The target is a Fido domain-containing protein from Agaricomycetes.

Target sequence: MSSAAPRLARLFTPTYARMINAQIVHPAVSQLVKRNELQSALARPLHVAMYEPHKPASYLAASLSYGMIKGHPFLDGNKRTAFFLANEYLRAQGKPGLADSGEVHKDLTAVADRYIRVASGEIDVDGLEEGPRR

Starting minibinder sequence: MKKYSKEELEKAYNKLLIADLIFQALGLEEKEDRAQNLVVKIMHELGEDPISSEISKKVEKAKREAEKLLNS

Every structure below, and every gain or loss in binding, is computed rather than measured.

## Mutant 1: D33E and V39S

The first mutant models D33E with V39S, and the pair appears to impair binding severely relative to the parent, meaning the best design so far. In the binder's second helix, D33 forms salt bridges with target R18 and R35, while V39 rests against target M19. The mutant has no reliable bound structure. Glutamate keeps the charge but adds length, and serine removes nonpolar surface, so either edit could be responsible.

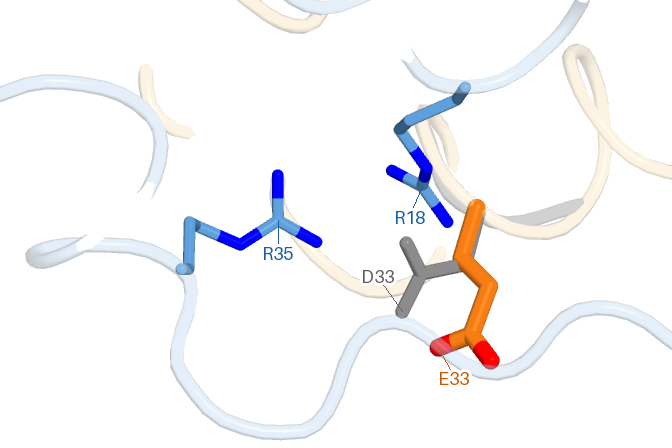
D33E is overlaid on the parent's pose near target R18 and R35, with the old side chain gray, the new one orange and target residues blue. Each close-up shows one of several predicted models, with close polar atoms joined by dashes; the description keeps to bonds found in a majority of the models.

## Mutant 2: P50V and I51H

The mutant carrying P50V and I51H is predicted to be a much worse binder than the parent. Both positions lie in a binder loop, where P50 meets target I20 and Q23, and I51 meets target F84. The mutant cannot be placed on the target with confidence. Losing proline may loosen the loop, and histidine may be too polar to replace isoleucine.

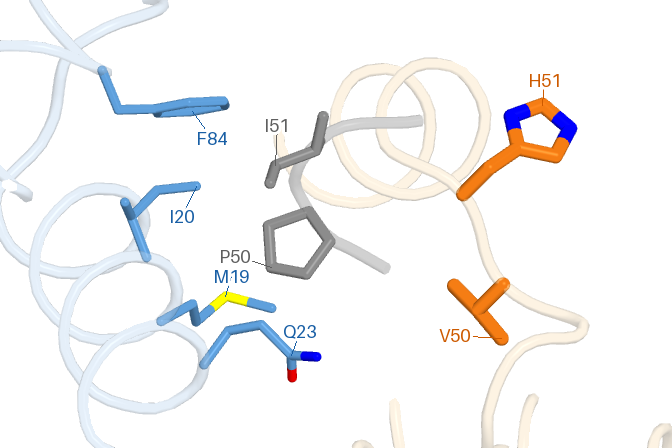
P50V and I51H are overlaid on the parent's pose beside target M19, I20, Q23 and F84.

## Mutant 3: Q24M and E32Q

Within the binder, Q24M and E32Q together sharply decrease predicted affinity. Q24, in the first helix, lies against target P14 and hydrogen bonds to target T15, while E32, in the second, forms salt bridges with target R18 and R35. No dependable complex emerges. Methionine lacks the amide and glutamine lacks the charge, so two polar attachments are probably weakened at once.

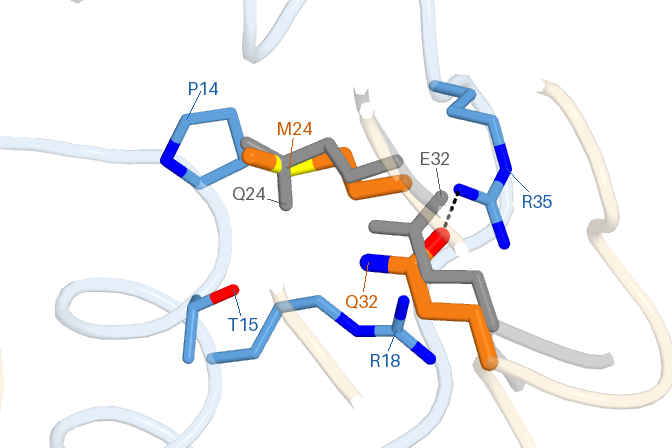
Q24M and E32Q are shown with target P14, T15, R18 and R35.

## Mutant 4: M43V

If M43V is applied to the binder, binding is expected to fall steeply. The parent's M43 reaches from the second helix to target M19, whereas the mutant's placement is uncertain. Valine is shorter, branches close to the backbone and is less favorable in a helix, so it may disturb both the contact and the structure supporting it.

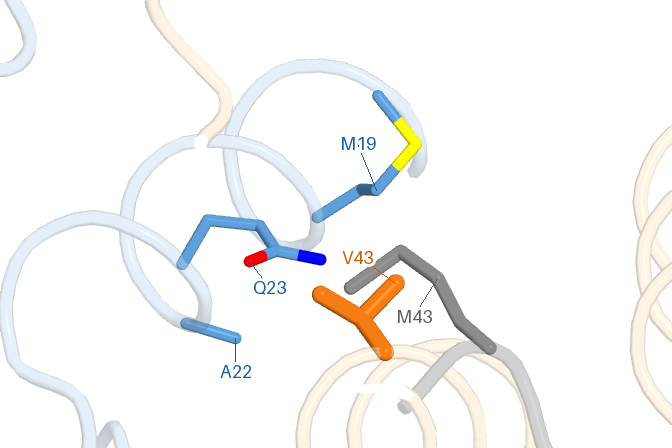
M43V is shown with target M19, A22 and Q23.

## Mutant 5: P50V and K63W

According to the prediction, the mutant with P50V and K63W binds worse than the parent. In the binder loop, V50 retains the contacts with target I20 and Q23 and adds a backbone hydrogen bond to the latter. In the third helix, K63 only grazes target R10 and T13, whereas W63 lies against R10 and hydrogen bonds to its backbone. Binder V59 also gains target L11. These added contacts do not explain the decline.

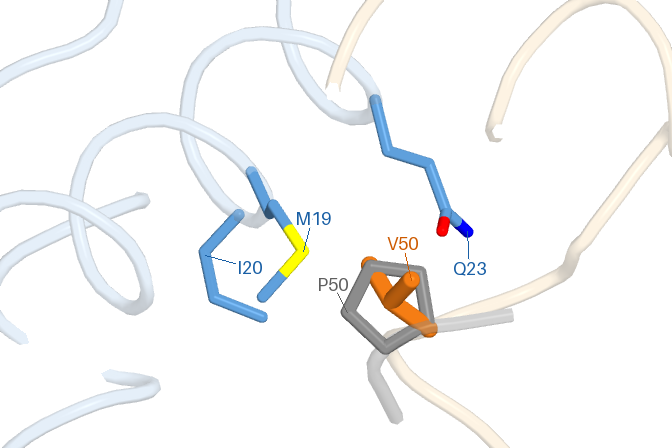
P50V is shown with target M19, I20 and Q23.

## Mutant 6: E60R and A66V

Modeled together, E60R and A66V appear to impair binding greatly. Both sit in the binder's third helix, where position 66 makes no lasting target contact before or after. R60 still touches target L11, but loses the packing and salt bridge that E60 makes with target R10. Placing a positive charge near that arginine is the likelier cause, and new contacts elsewhere with target M19 and Q23 do not compensate.

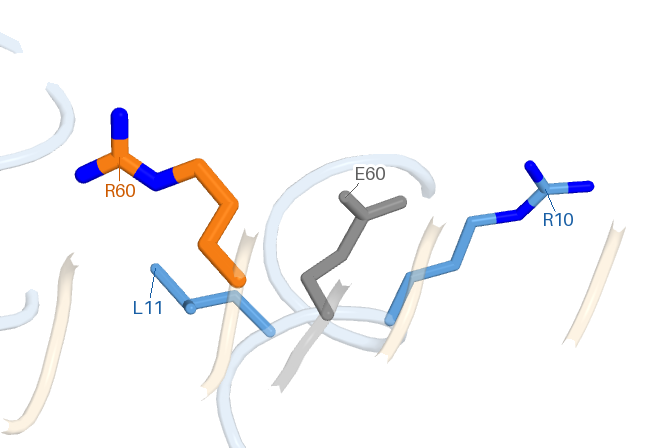
E60R is shown with target R10 and L11.

## Mutant 7: E32I and E60D

The mutant combining E32I and E60D is a far worse binder than the parent in the prediction, and its bound position is unresolved. Isoleucine cannot reproduce the salt bridges from binder E32 to target R18 and R35. Aspartate preserves the charge of binder E60 but may fall short of target R10. The two effects cannot be separated here.

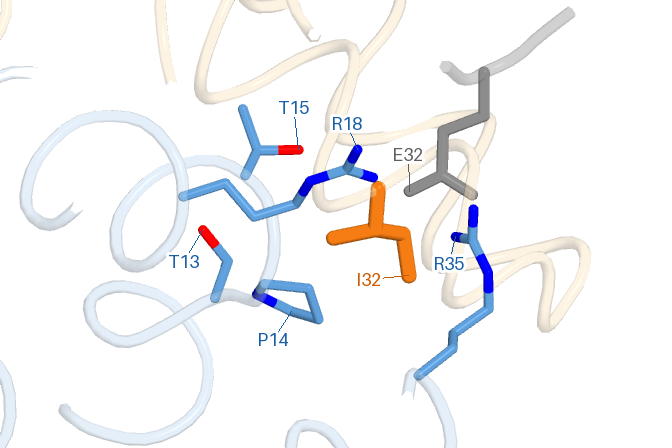
E32I is overlaid on the parent's pose near target T13, P14, T15, R18 and R35.

## Mutant 8: M43G

The M43G edit decreases the binder's computed affinity. Without a side chain, position 43 loses target M19. The first helix is affected too: binder Y13, D20 and Q24 lose contacts with target M19, T15 and P14, respectively, although binder L21 gains target T15. M43 may therefore help seat the wider interface. Since glycine costs less than valine does, lost bulk alone cannot account for both results.

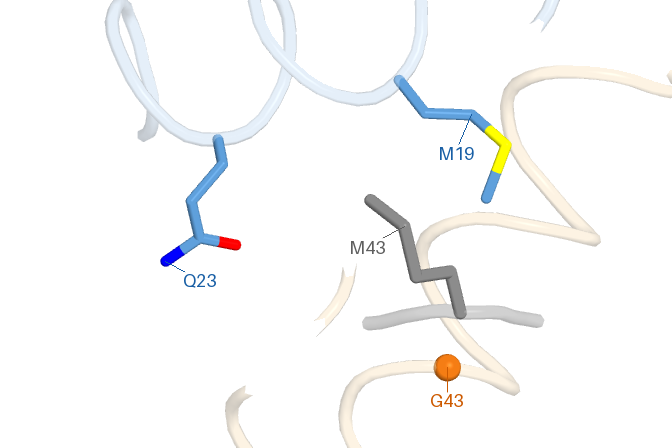
M43G is shown with target M19 and Q23.

## Mutant 9: H44L and V59L

If H44L and V59L are applied together, predicted binding drops sharply. In the parent, H44 of the second helix hydrogen bonds to target Q23 and leans on target H26, while V59 of the third touches target T15. The mutant yields no trustworthy complex. Leucine at 44 cannot make the side-chain hydrogen bond, and leucine at 59 needs more room, but this pair alone cannot show which matters.

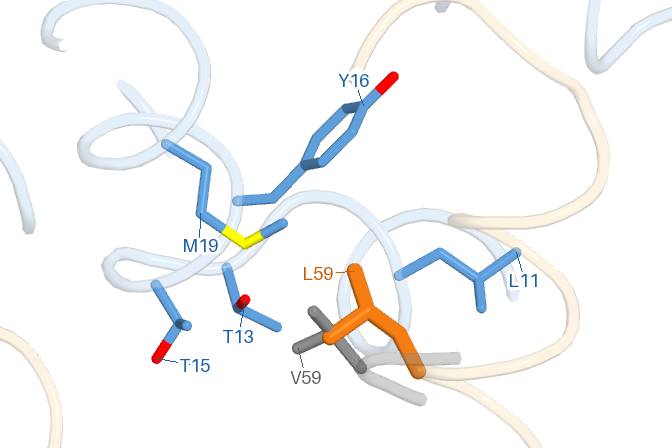
V59L is shown with target L11, T13, T15, Y16 and M19.

## Mutant 10: V59L

According to the prediction, V59L alone binds the target better than the parent. Where valine touches target T15, leucine reaches target L11 and Y16, although binder S56 loses its contact with that tyrosine. The longer side chain plausibly fits this nonpolar patch more fully. The result also points to H44L as the damaging edit in the previous pair. This mutant becomes the parent.

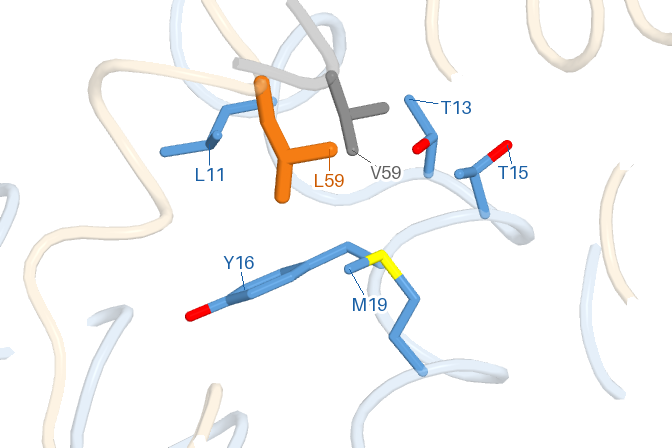
V59L is shown among target L11, T13, T15, Y16 and M19.

## Mutant 11: Q24R and M43K

The edits modeled here are Q24R and M43K, and they appear to weaken binding drastically. In the parent, Q24 engages target P14 and T15, and M43 lies against target M19 and Q23. The mutant's contacts cannot be assigned reliably. Arginine may fit poorly in place of the smaller amide, and lysine would bring a charge to a largely nonpolar contact.

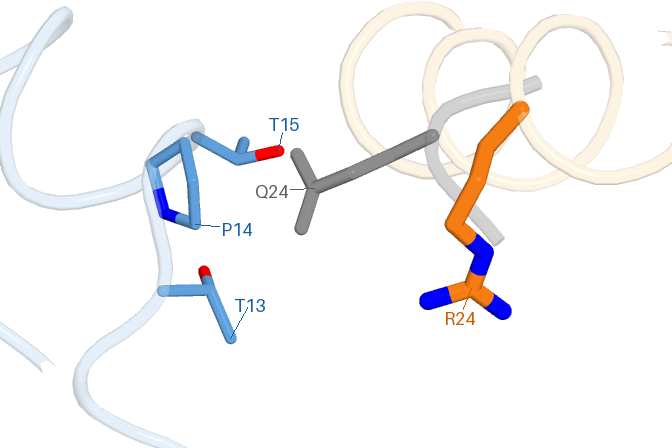
Q24R is overlaid on the parent's pose beside target T13, P14 and T15.

## Mutant 12: E67W

The E67W mutant is predicted to be a much poorer binder than the parent. E67, in the binder's third helix, forms a salt bridge with target R10, while tryptophan finds no stable partner. A close approach between the like charges of binder R64 and target R10 also disappears, evidently without offsetting the loss. This position seems to need negative charge more than surface area.

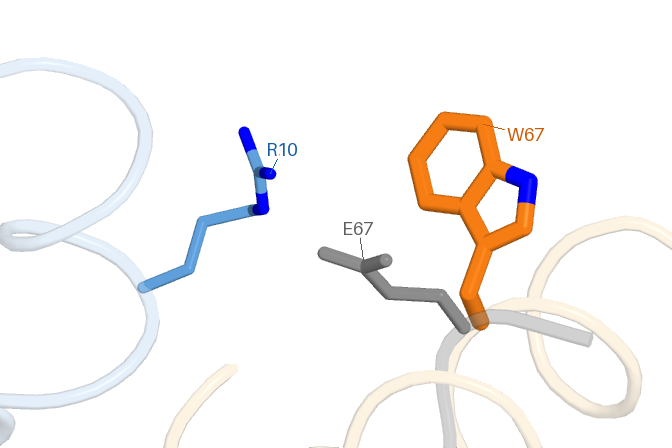
E67W is shown with target R10.

## Mutant 13: Q36F and L59A

Within the binder, Q36F and L59A greatly reduce modeled affinity. Q36, in the second helix, contacts target T15 and R18 and hydrogen bonds to the T15 backbone. Phenylalanine gives up that bond and settles against target R18 and M19, while binder V39 loses M19. Binder A59 keeps target Y16 but no longer reaches target L11. Both the missing hydrogen bond and the reduced packing may contribute.

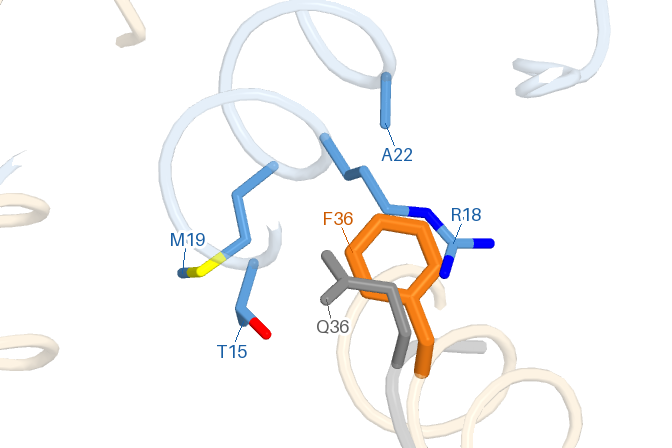
Q36F is shown with target T15, R18, M19 and A22.

## Mutant 14: S53K and I55S

If S53K and I55S are applied to the binder's third helix, binding is predicted to go up. S53 has no steady partner, and K53 lies near the like charge of target R91. I55 contacts target Y16 and M19, whereas S55 only brushes M19. Elsewhere, binder I51 gains target I20 and binder Y13 loses target M19. The contacts do not readily explain the improvement, and neither edit can be credited alone. Both are carried into the new parent.

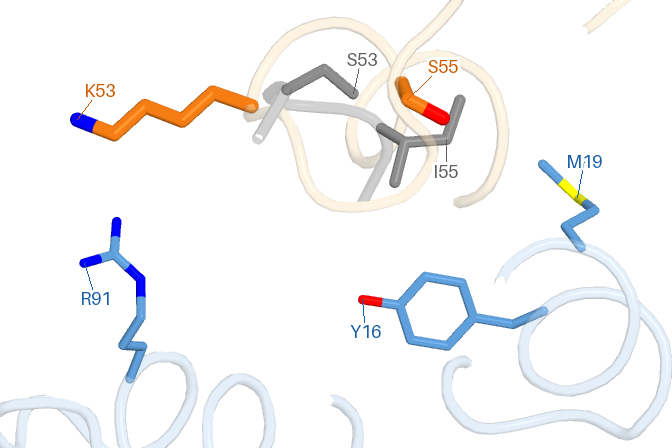
I55S and S53K are shown with target Y16, M19 and R91.

## Mutant 15: L59A

By the prediction, the L59A mutant binds far worse than the parent. Binder L59 rests on target Y16, but alanine scarcely reaches either that residue or target L11. Binder I51 also loses target I20, and new contacts from binder P50 and K63 do not make up the difference. With leucine outperforming both valine and alanine, nonpolar reach appears important at position 59.

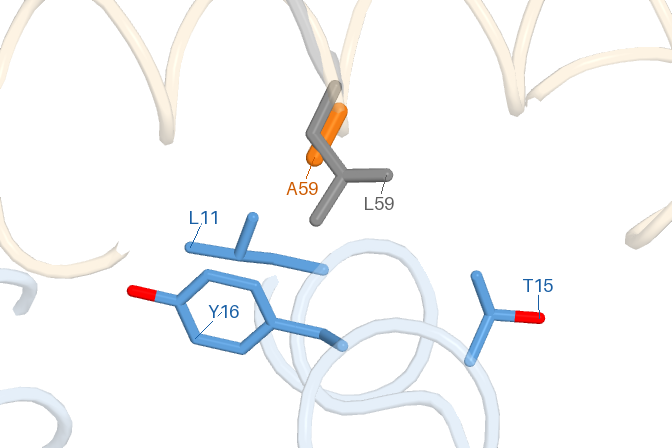
L59A is shown with target L11, T15 and Y16.

## Mutant 16: E32Q and M43Y

This model combines E32Q with M43Y, and binding appears severely impaired, with no convincing bound arrangement. Binder position 32 loses the charge that pairs with target R18 and R35. At binder position 43, a rigid aromatic ring may not fit against target M19 and Q23 as flexible methionine does. Either edit could account for the loss.

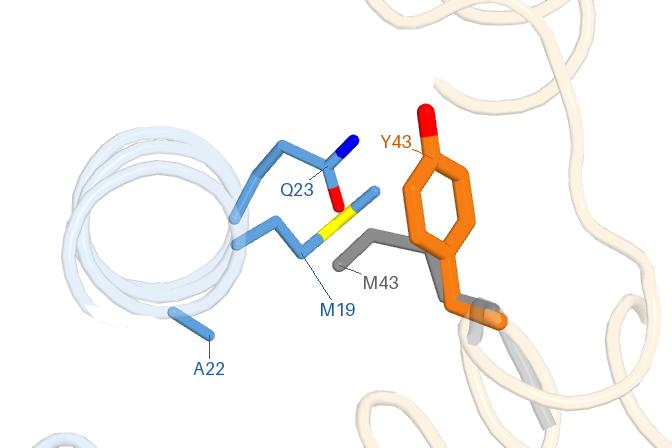
M43Y is overlaid on the parent's pose near target M19, A22 and Q23.

## Mutant 17: L21F and S56I

The mutant with L21F and S56I is computed to be a better binder than the parent. In the binder's first helix, L21 touches target T13, and F21 extends to target T15 as well. In the third, S56 only skims target Y16, while I56 nestles against both Y16 and target L11. Binder Q36 gains packing with target T15, though binder E32 loses its salt bridge to target R18. Broader nonpolar contact from either edit or both probably explains the gain, and this mutant becomes the parent.

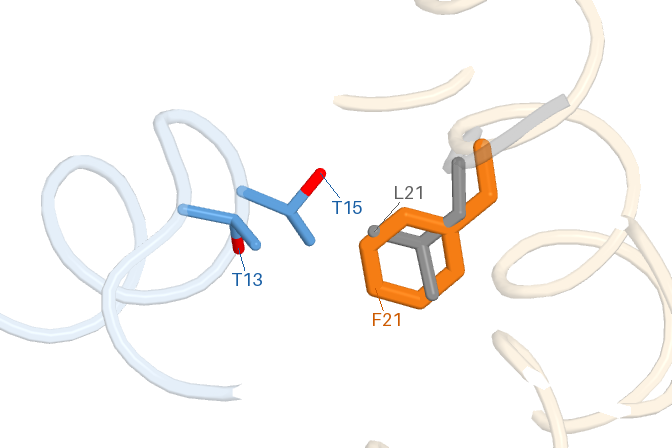
L21F is shown with target T13 and T15.

## Mutant 18: S55E

In the binder's third helix, S55E decreases predicted affinity. Serine makes only glancing contact with target M19, and glutamate makes no persistent contact, although binder Y13 regains that methionine. A charge may be unwelcome beside this nonpolar patch, but the contacts offer no clear explanation. The parent is retained.

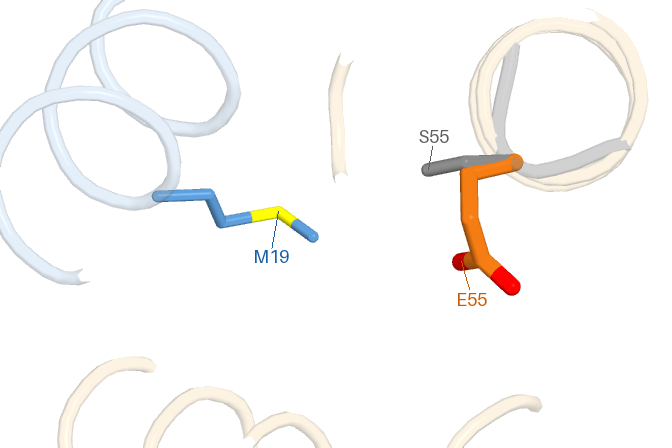
S55E is shown with target M19.

## What the target favors

The best design overall is mutant 17, which carries L21F, S53K, I55S, S56I and V59L. It has a confidently modeled interface and is predicted to bind far better than the starting design.

Final sequence: MKKYSKEELEKAYNKLLIADFIFQALGLEEKEDRAQNLVVKIMHELGEDPISKESIKKLEKAKREAEKLLNS

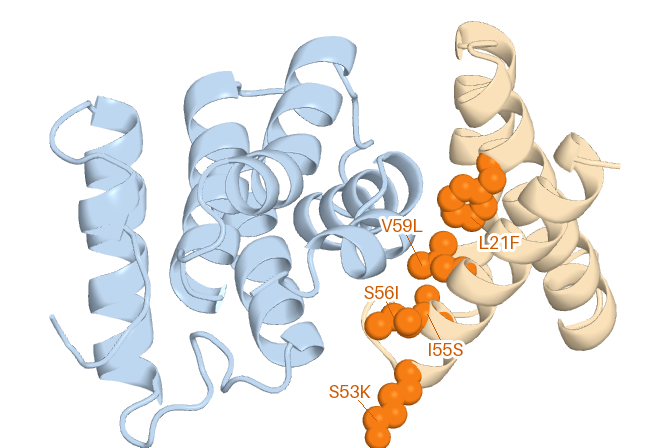
The whole final complex is shown with the target pale blue, the binder pale orange and the side chains that differ from the start as orange spheres.

The predictions favor substantial aliphatic side chains against target L11, Y16 and M19. The clearest evidence is for methionine at binder position 43 and leucine at 59, while isoleucine at 56 is supported as a pair with phenylalanine at 21, which covers target T13 and T15. More bulk is not favored everywhere, since serine at binder position 55 does well alongside lysine at 53.

Around this center, the predictions favor acidic binder residues facing the target's arginines: E67 and probably E60 near target R10, and E32 and D33 near target R18 and R35. They also support keeping the binder's Q24 and Q36 for hydrogen bonds to target T15, H44 beside target H26, and the nonpolar loop residues P50 and I51. Apart from E67, these preferences rest on paired edits and are less certain.

The changes to avoid in the binder, on these predictions, are replacing M43, shortening L59, putting an acid at position 55, and removing or reversing the charges that face the target's arginines.